User: The target is a bacterial HPt domain-containing protein.

Target sequence: MTETILNQSMIKDIQDVMGDEAIEVISELIHSFLRDAPKQIVKMKDGVVENDREVVLLAAHTLKGSSANIGAEFLSSTSFELEMTAESDDIPLILSKINNIENAFNTTKAELQRVASNF

Starting nanobody sequence: DVQLQESGGGSVQAGGSLTLSCTASGLDLSSYWNGWYRQAPGKERELIATILDDGRTAYKDSVQGRFIITRDNTGDNTKSTVTLQMNRLKPEDTAVYYCNTINLLLDDETWGQGTRVTVSS

This is the structural model for those sequences.
Amino acid sequence: MTETILNQSMIKDIQDVMGDEAIEVISELIHSFLRDAPKQIVKMKDGVVENDREVVLLAAHTLKGSSANIGAEFLSSTSFELEMTAESDDIPLILSKINNIENAFNTTKAELQRVASNF
Amino acid sequence: DVQLQESGGGSVQAGGSLTLSCTASGLDLSSYWNGWYRQAPGKERELIATILDDGRTAYKDSVQGRFIITRDNTGDNTKSTVTLQMNRLKPEDTAVYYCNTINLLLDDETWGQGTRVTVSS
């Protein structure tokens, strides 16, 4: 399994433009994602429990977008797979896709924590 | 997938102004950090202006006070244009200008063809 490479070019570029405040702004982006993404996963699980597939779909849609924004392409792709099928899949398959999303999130979280540790 | 399109470049006398525009197919720029980059002949591409998803802006010292980055979310809110207003242009601003999104975890970046700006003395 290949680790995602830190985008050192992006960090340097932001520092060149924002100076000393670059670390604060990048940290805000990371913390916002790490705070909000788990909430979407909880909403997916709650949607299954409550038999509310629209809730599952909307949470998957939201996580797809926020993951794409930070460049977490695999997490975005796995969220999209659930978004596309939330209304039609049987419950065991939906739960399997939520598990895939959780695993992808844990990988993304580790990558973002590595970025933050270089501050 | 995503294709960035820069426009608005051209030739201008020193002291003049130009406005560059950036659009993307397949992506809503308003949800991202965006930046304008430039690459002068024989130099590396450099970020010169950025606009964050919440609208905060920052500029490299060489363009601070002369260049203004904006993002226009008018009308139906389904599409955004990122703009760079360039004032009081100098010959050293001569470059190909590119826009792009700014992401933490990209392992590969996609660039448009850019738009050429030439500033004569």

Model: Every structure and effect here comes from a computed prediction of the interface, not from measurement.

User: The first round is Asp108Ser, at a binder CDR3 position with no stable target contact. Keep or toss?

Model: Keep; predicted binding improves, and this becomes the parent, the design that later substitutions build on. Ser108 only grazes target Asn7, so the contacts do not explain the gain.

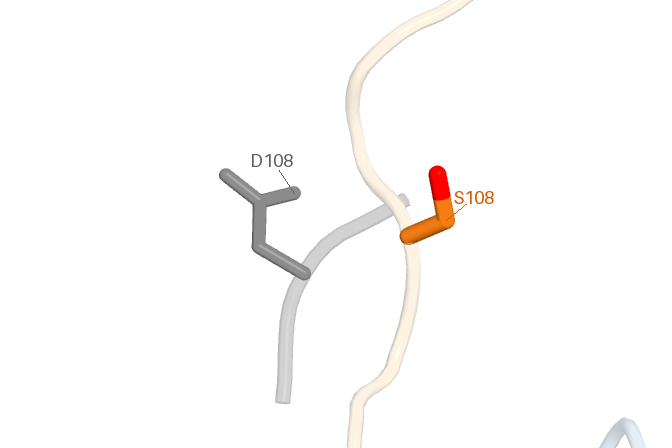
Asp108Ser has no target residue near enough to draw; close-ups show the old side chain gray, the new one orange and target residues blue. Only one of the repeated predictions is pictured each time, with dashes for its possible hydrogen bonds; the text counts only contacts that most of the models share.

User: Does Tyr32Phe/Ala58Leu/Leu106Gln hurt binding? Binder Tyr32 rests on target Ala68 and Asn69, and Ala58 on target Met18. Leu106 meets target Gly71 and Glu73, with a backbone hydrogen bond to Asn7.

Model: Yes, it hurts predicted binding badly. The variant has no reliable placement on the target, and no single substitution can be blamed.

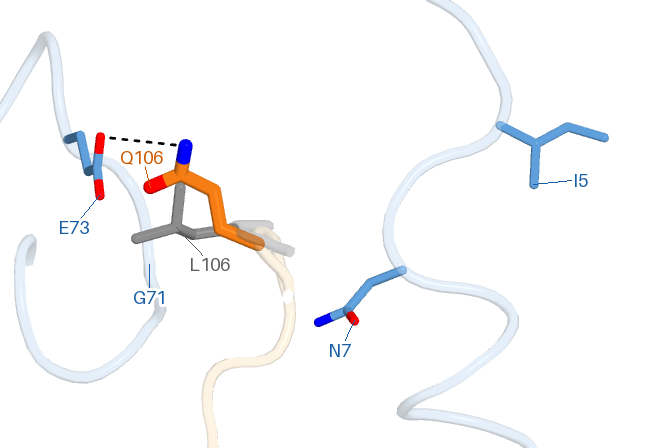
Leu106Gln is shown with target Ile5, Asn7, Gly71 and Glu73.

User: Is Ala58Arg, at that CDR2 contact with target Met18, harmful or helpful?

Model: Very harmful, in the prediction. Arg58 still touches Met18, but binder Trp33 loses target Met10 and Ile26, and binder Asn103 loses its hydrogen bond to target Asn69. A long, charged side chain probably fits this nonpolar spot poorly and shifts the binder.

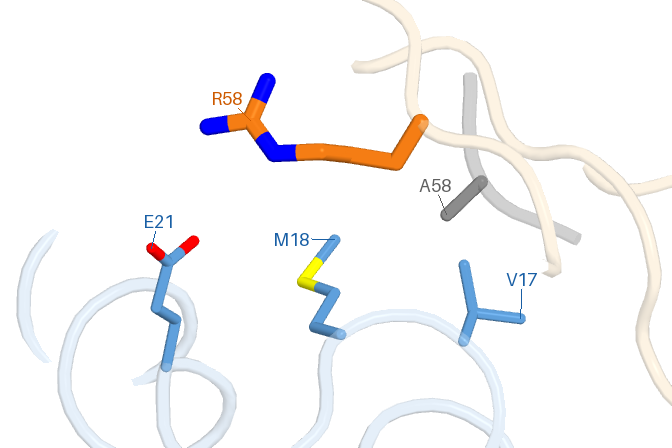
Ala58Arg is shown with target Val17, Met18 and Glu21.

User: Trp33 in CDR1 lies against target Met10, Ile14, Val25, Ile26 and Leu29. Is Trp33Tyr predicted to improve on the parent?

Model: No, it is a large step backward, with no trustworthy bound structure. Tyrosine is smaller and carries a hydroxyl, so it likely cannot cover this hydrophobic patch between helices as tryptophan does.

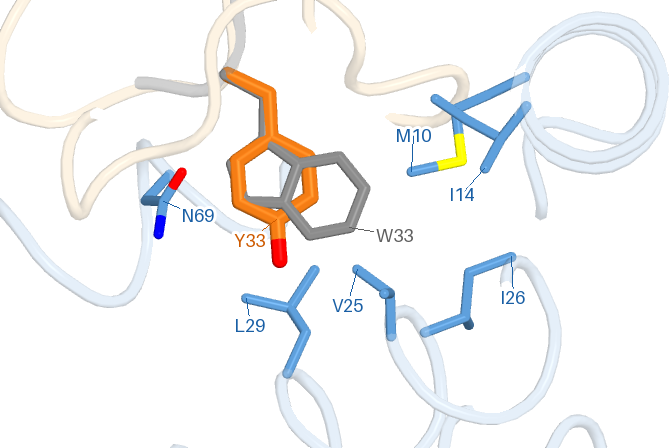
Trp33Tyr is overlaid on the parent's pose with target Met10, Ile14, Val25, Ile26, Leu29 and Asn69.

User: Asn103 in CDR3 hydrogen-bonds to the target backbone at Ala68 and Asn69, touches Gly71, and bonds to Asn7 through its own backbone. Asn103Ile: keep or toss?

Model: Keep; modelled binding improves, giving a new parent. Ile103 retains the Asn7 bond and meets target Ile70, while binder Ser31 gains a backbone bond to target Asn69. Hydrogen bonds from binder Asp53 to target Asn69 and from binder Leu104 to target Ile70 disappear. A nonpolar side chain here seems worth more than the lost bonds.

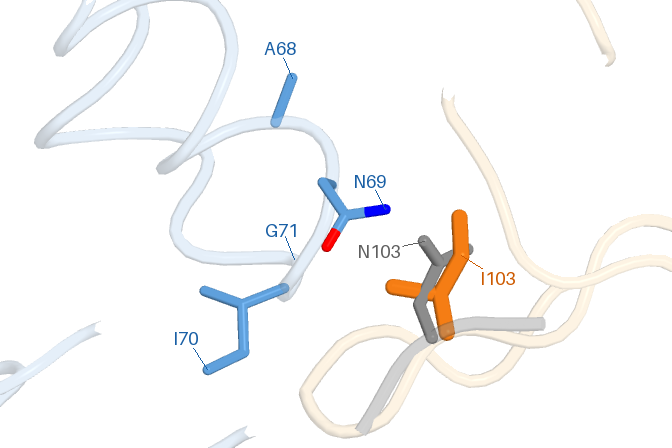
Asn103Ile is shown with target Ala68, Asn69, Ile70 and Gly71.

User: Does Ser31Trp hurt, given that backbone bond from CDR1 to target Asn69?

Model: No, it helps predicted binding and is carried forward. Trp31 lies on target Gly65 instead. Glycine has no side chain, which probably leaves room for a broad ring against the helix.

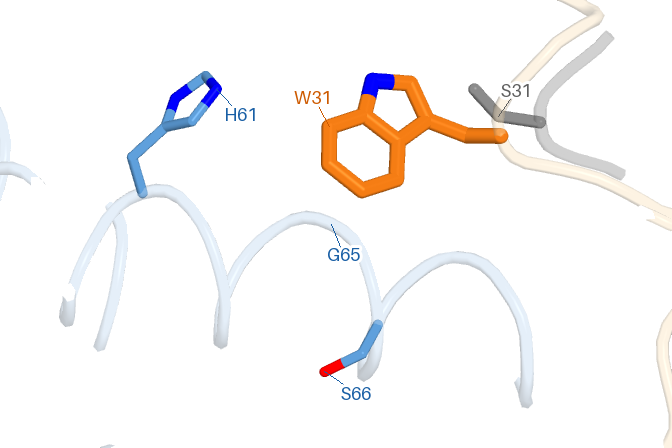
Ser31Trp is shown with target His61, Gly65 and Ser66.

User: Leu52 in CDR2 touches target Met18. Is Leu52Phe harmful or helpful?

Model: Neither; it is predicted to be roughly neutral, so the parent stays. Phe52 reaches target Val25 as well as Met18, but the extra contact brings no clear benefit.

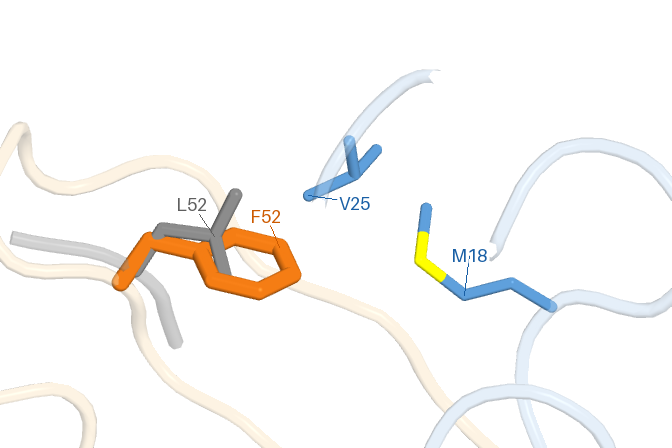
Leu52Phe is shown with target Met18 and Val25.

User: Is Tyr32Arg/Thr50Ile/Ile103Leu predicted to be an improvement? Tyr32 sits on target Ala68 and Asn69, Thr50 in CDR2 skims target Ile14, Val17 and Met18, and Ile103 has its backbone bond to target Asn7.

Model: No, a step backward. Arg32 hydrogen-bonds to Asn69, Ile50 settles onto the three residues that threonine skims, and Leu103 meets target Ile70 and Gly71. Binder Leu52 and Leu104 gain contacts too, but Trp31 loses target Gly65 and Trp33 loses target Met10. Disturbing CDR1 may outweigh the added packing, though this round cannot separate the substitutions.

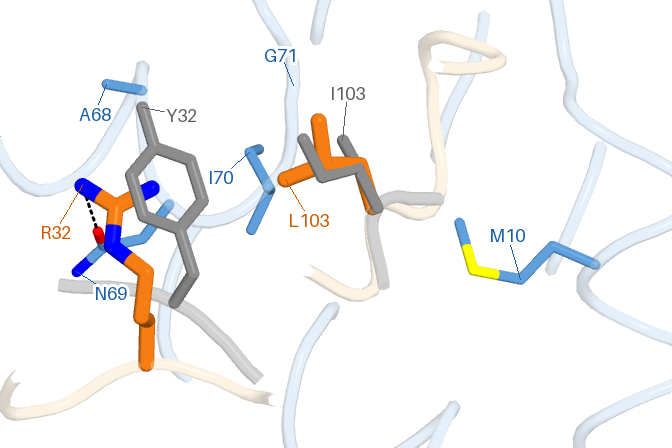
Ile103Leu and Tyr32Arg are shown with target Met10, Ala68, Asn69, Ile70 and Gly71.

User: In CDR3, Ile102 contacts target Met10 and Ile14, and Asp107 contacts target Asn7. Ile102Leu/Asp107Leu: keep or toss?

Model: Keep; computed binding improves, and both enter the parent. Leu102 has the same partners, and Leu107 meets target Ile5. Binder Leu106 trades its bond to target Asn7 for packing and leaves target Glu73. Replacing a charge with a hydrophobic contact may help, but either substitution could be responsible.

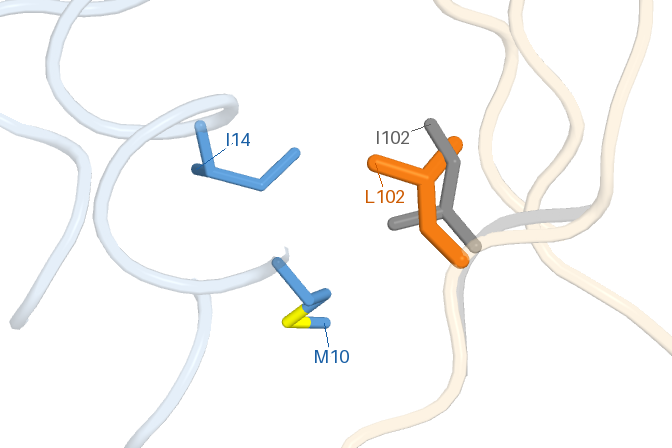
Ile102Leu is shown with target Met10 and Ile14.

User: Tyr59 in CDR2 only brushes target Val17. Does Tyr59Arg hurt?

Model: No, predicted binding is essentially unchanged, and the parent stays. Arg59 is just as loosely associated with Val17, suggesting that this position contributes little.

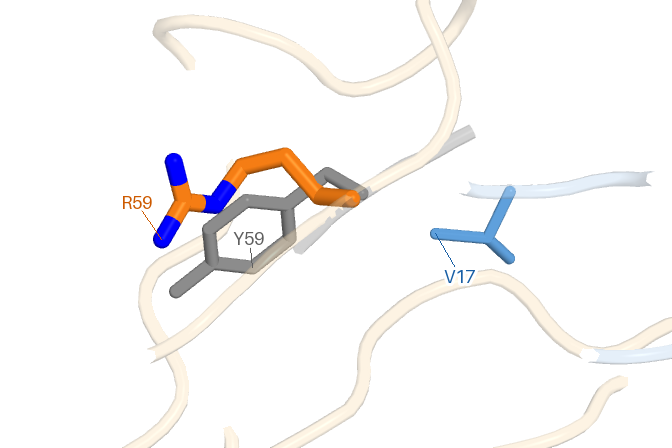
Tyr59Arg is shown with target Val17.

User: Is Leu102Phe/Leu104Ile/Leu105Phe in CDR3 harmful or helpful? Leu102 touches target Met10 and Ile14. Leu104 nestles among target Leu6, Met10, Ile11, Ile26, Ile30 and Ile70, and Leu105 meets target Thr4, Gly71 and Leu112.

Model: Strongly harmful to the modelled complex. Phe102 keeps its partners, Phe105 adds target Leu6 and Val115, and the backbone bonds to target Asn7 and Ile70 survive. Ile104, however, packs against only target Leu29 and Ile30. Its earlier branching may keep it from filling the pocket, although crowding by either phenylalanine could also matter.

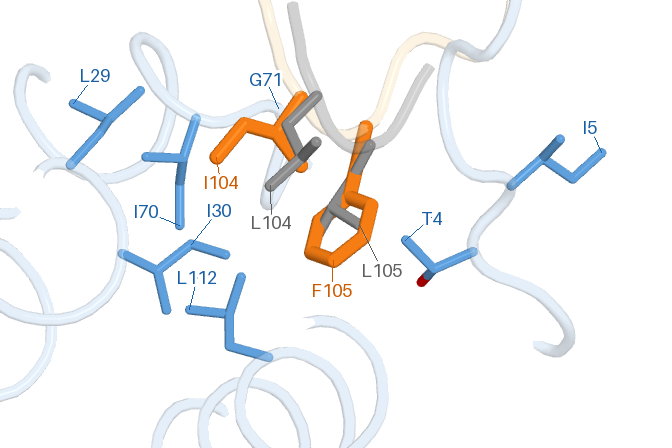
Leu104Ile and Leu105Phe are shown with target Thr4, Ile5, Leu29, Ile30, Ile70, Gly71 and Leu112.

User: Binder Trp31 now rests on target His61 and Gly65. Is Trp31His expected to improve on the parent?

Model: No, it is a big step backward, and the binding arrangement becomes uncertain. Histidine, like the original serine, is probably too small and polar to cover this stretch of helix.

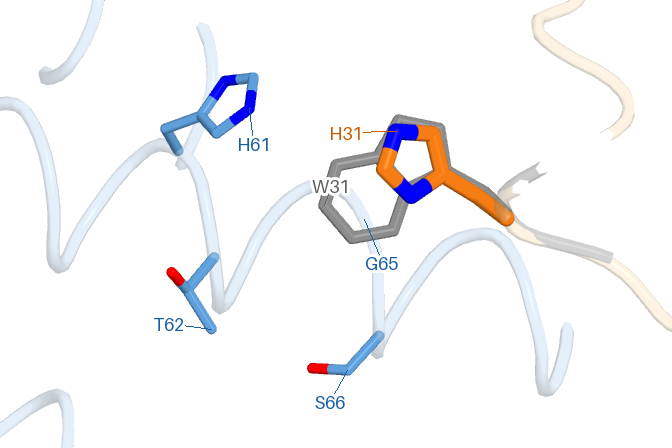
Trp31His is overlaid on the parent's pose with target His61, Thr62, Gly65 and Ser66.

User: Binder Leu106 pairs its backbone with that of target Ile5 and touches Asn7. Leu106Ala: keep or toss?

Model: Either. Predicted binding is about the same, and the parent retains leucine. Ala106 makes only faint contact with those two residues, so the larger side chain appears dispensable.

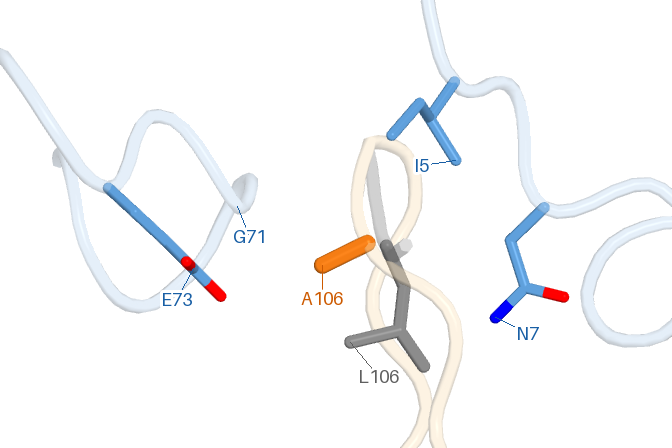
Leu106Ala is shown with target Ile5, Asn7, Gly71 and Glu73.

User: Does Leu104Asp hurt? This binder leucine fills the pocket around target Leu6, Met10 and Ile26, and shares a backbone bond with target Asn7.

Model: Yes, predicted binding suffers greatly, and no dependable complex emerges. Burying a carboxylate among hydrocarbon side chains costs its hydration without supplying a partner, which likely explains the drop.

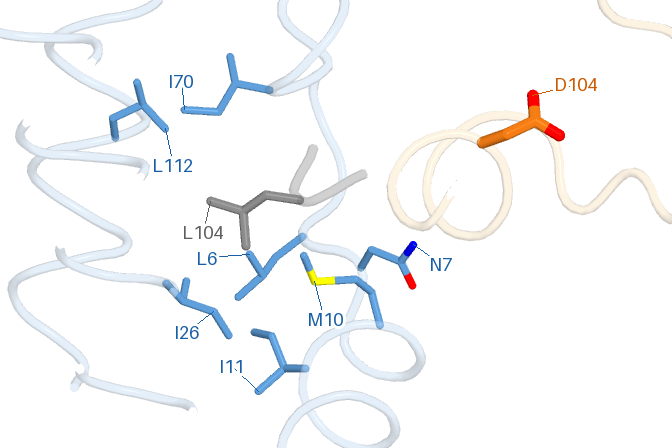
Leu104Asp is overlaid on the parent's pose with target Leu6, Asn7, Met10, Ile11, Ile26, Ile70 and Leu112.

User: Binder Ile103's only steady contact is its backbone bond to target Asn7. Is Ile103Ser harmful or helpful?

Model: Harmful, by a wide predicted margin. Ser103 hydrogen-bonds to the backbone of target Gly71. Binder Leu104 swaps packing on target Ile70 for a backbone bond, and binder Leu106 leaves target Ile5 and Asn7 for Glu73. Isoleucine may hold CDR3 in a favorable shape that polar serine and asparagine do not.

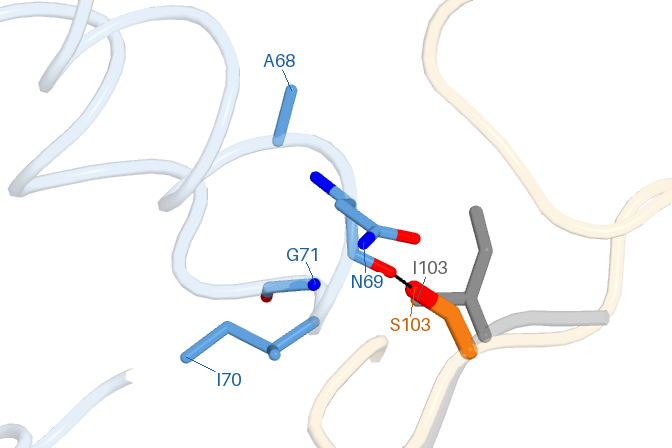
Ile103Ser is shown with target Ala68, Asn69, Ile70 and Gly71.

User: Arg56 in CDR2 forms a salt bridge with target Glu28. Is Arg56Leu a predicted improvement?

Model: No, a major step backward, leaving the binder's position unresolved. Leucine cannot pair with glutamate, so the salt bridge probably helps anchor this side of the interface.

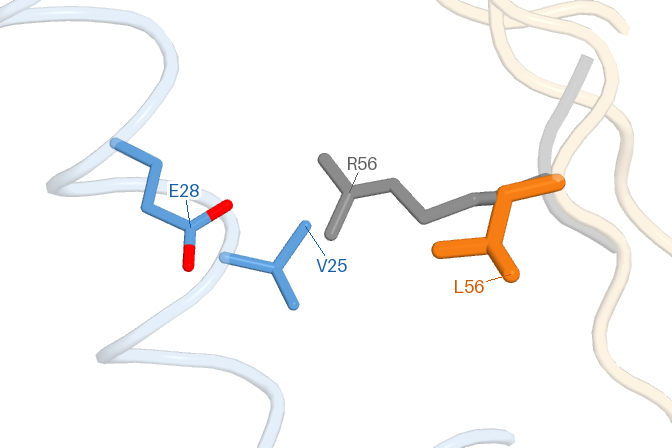
Arg56Leu is overlaid on the parent's pose with target Val25 and Glu28.

User: Tyr32Arg alone replaces the binder ring lying on target Ala68 and Asn69. Keep or toss?

Model: Toss; predicted binding worsens. Arg32 touches and hydrogen-bonds to Asn69 but gives up Ala68. Binder Trp31 also loses target His61 and Gly65, and binder Leu52 loses target Met18. Trp31 loses contact in both variants carrying Arg32, suggesting that tyrosine helps seat its neighbor.

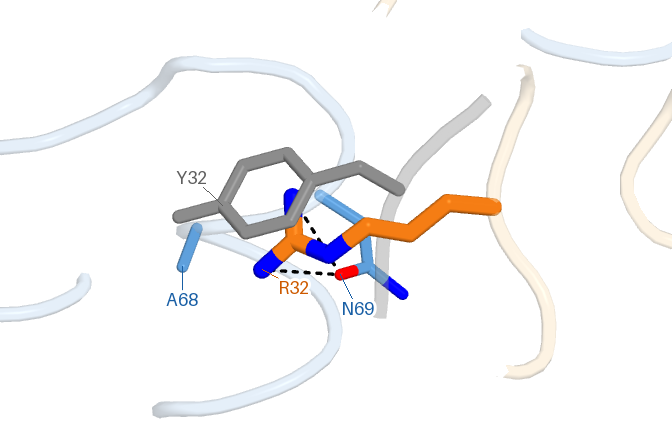
Tyr32Arg is shown with target Ala68 and Asn69.

User: Does Leu52Phe/Leu106Ala/Glu109Pro hurt? Leu52 touches target Met18, Leu106 meets target Ile5 and Asn7, and Glu109 in CDR3 just grazes target Asn7 and Ser9.

Model: No, it helps predicted binding, and all three are kept. Phe52 adds target Val25. Ala106 makes backbone bonds to Ile5 and Asn7 and meets target Gly71 and Glu73, while Pro109 has no lasting contact. Binder Trp31 gains a backbone bond to target Asn69, and framework Tyr37 packs against target Asp13. Leu52Phe and Leu106Ala are each neutral alone, so proline may stiffen the loop usefully, or the substitutions may cooperate.

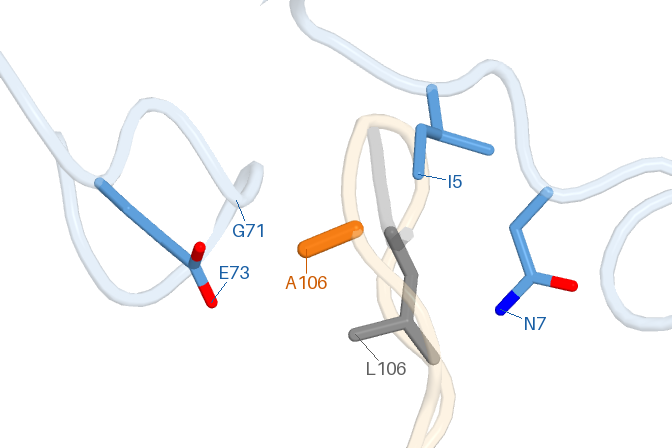
Leu106Ala is shown within this combination, with target Ile5, Asn7, Gly71 and Glu73.

User: Which design is best overall?

Model: That variant, which carries Ser31Trp/Leu52Phe/Ile102Leu/Asn103Ile/Leu106Ala/Asp107Leu/Asp108Ser/Glu109Pro. Its predicted binding is far better than the starting design's, and its interface is modelled with confidence.

Final sequence: DVQLQESGGGSVQAGGSLTLSCTASGLDLSWYWNGWYRQAPGKERELIATIFDDGRTAYKDSVQGRFIITRDNTGDNTKSTVTLQMNRLKPEDTAVYYCNTLILLALSPTWGQGTRVTVSS

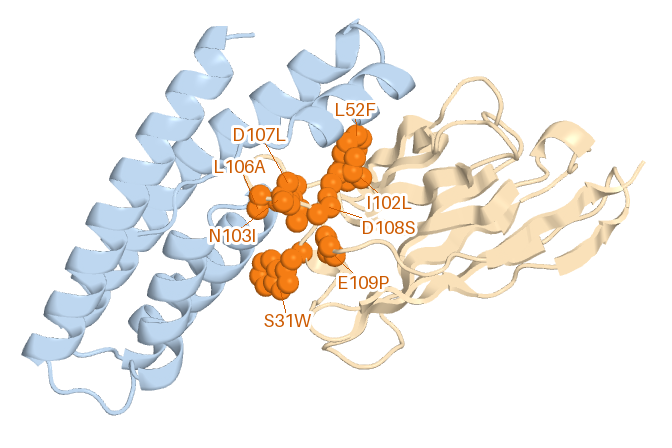
The final complex shows the target in pale blue and the binder in pale orange, with side chains that differ from the start as orange spheres.

User: What does this target want from a binder?

Model: The predictions favor closely fitted hydrophobic side chains at the center. Binder Trp33 covers target Met10, Ile14, Val25, Ile26 and Leu29, while binder Leu104 fills the pocket formed by target Leu6, Met10, Ile11, Ile26 and Ile30. Binder Leu102 and Leu105 extend that packing, and the CDR3 backbone hydrogen-bonds to target Ile5, Asn7 and Ile70.

Around this core, they favor tryptophan at binder position 31 over target His61 and Gly65, tyrosine at 32 on target Ala68 and Asn69, arginine at 56 opposite target Glu28, and nonpolar isoleucine at 103. Binder positions 52, 59 and 106 tolerate the replacements tried alone.

They disfavor smaller rings at binder positions 31 and 33, arginine at 32 or 58, polar side chains at 103, charge at 104, and loss of the salt bridge. Extra contacts do not reliably improve predicted binding, especially when they come at the expense of those made by the two tryptophans or Leu104.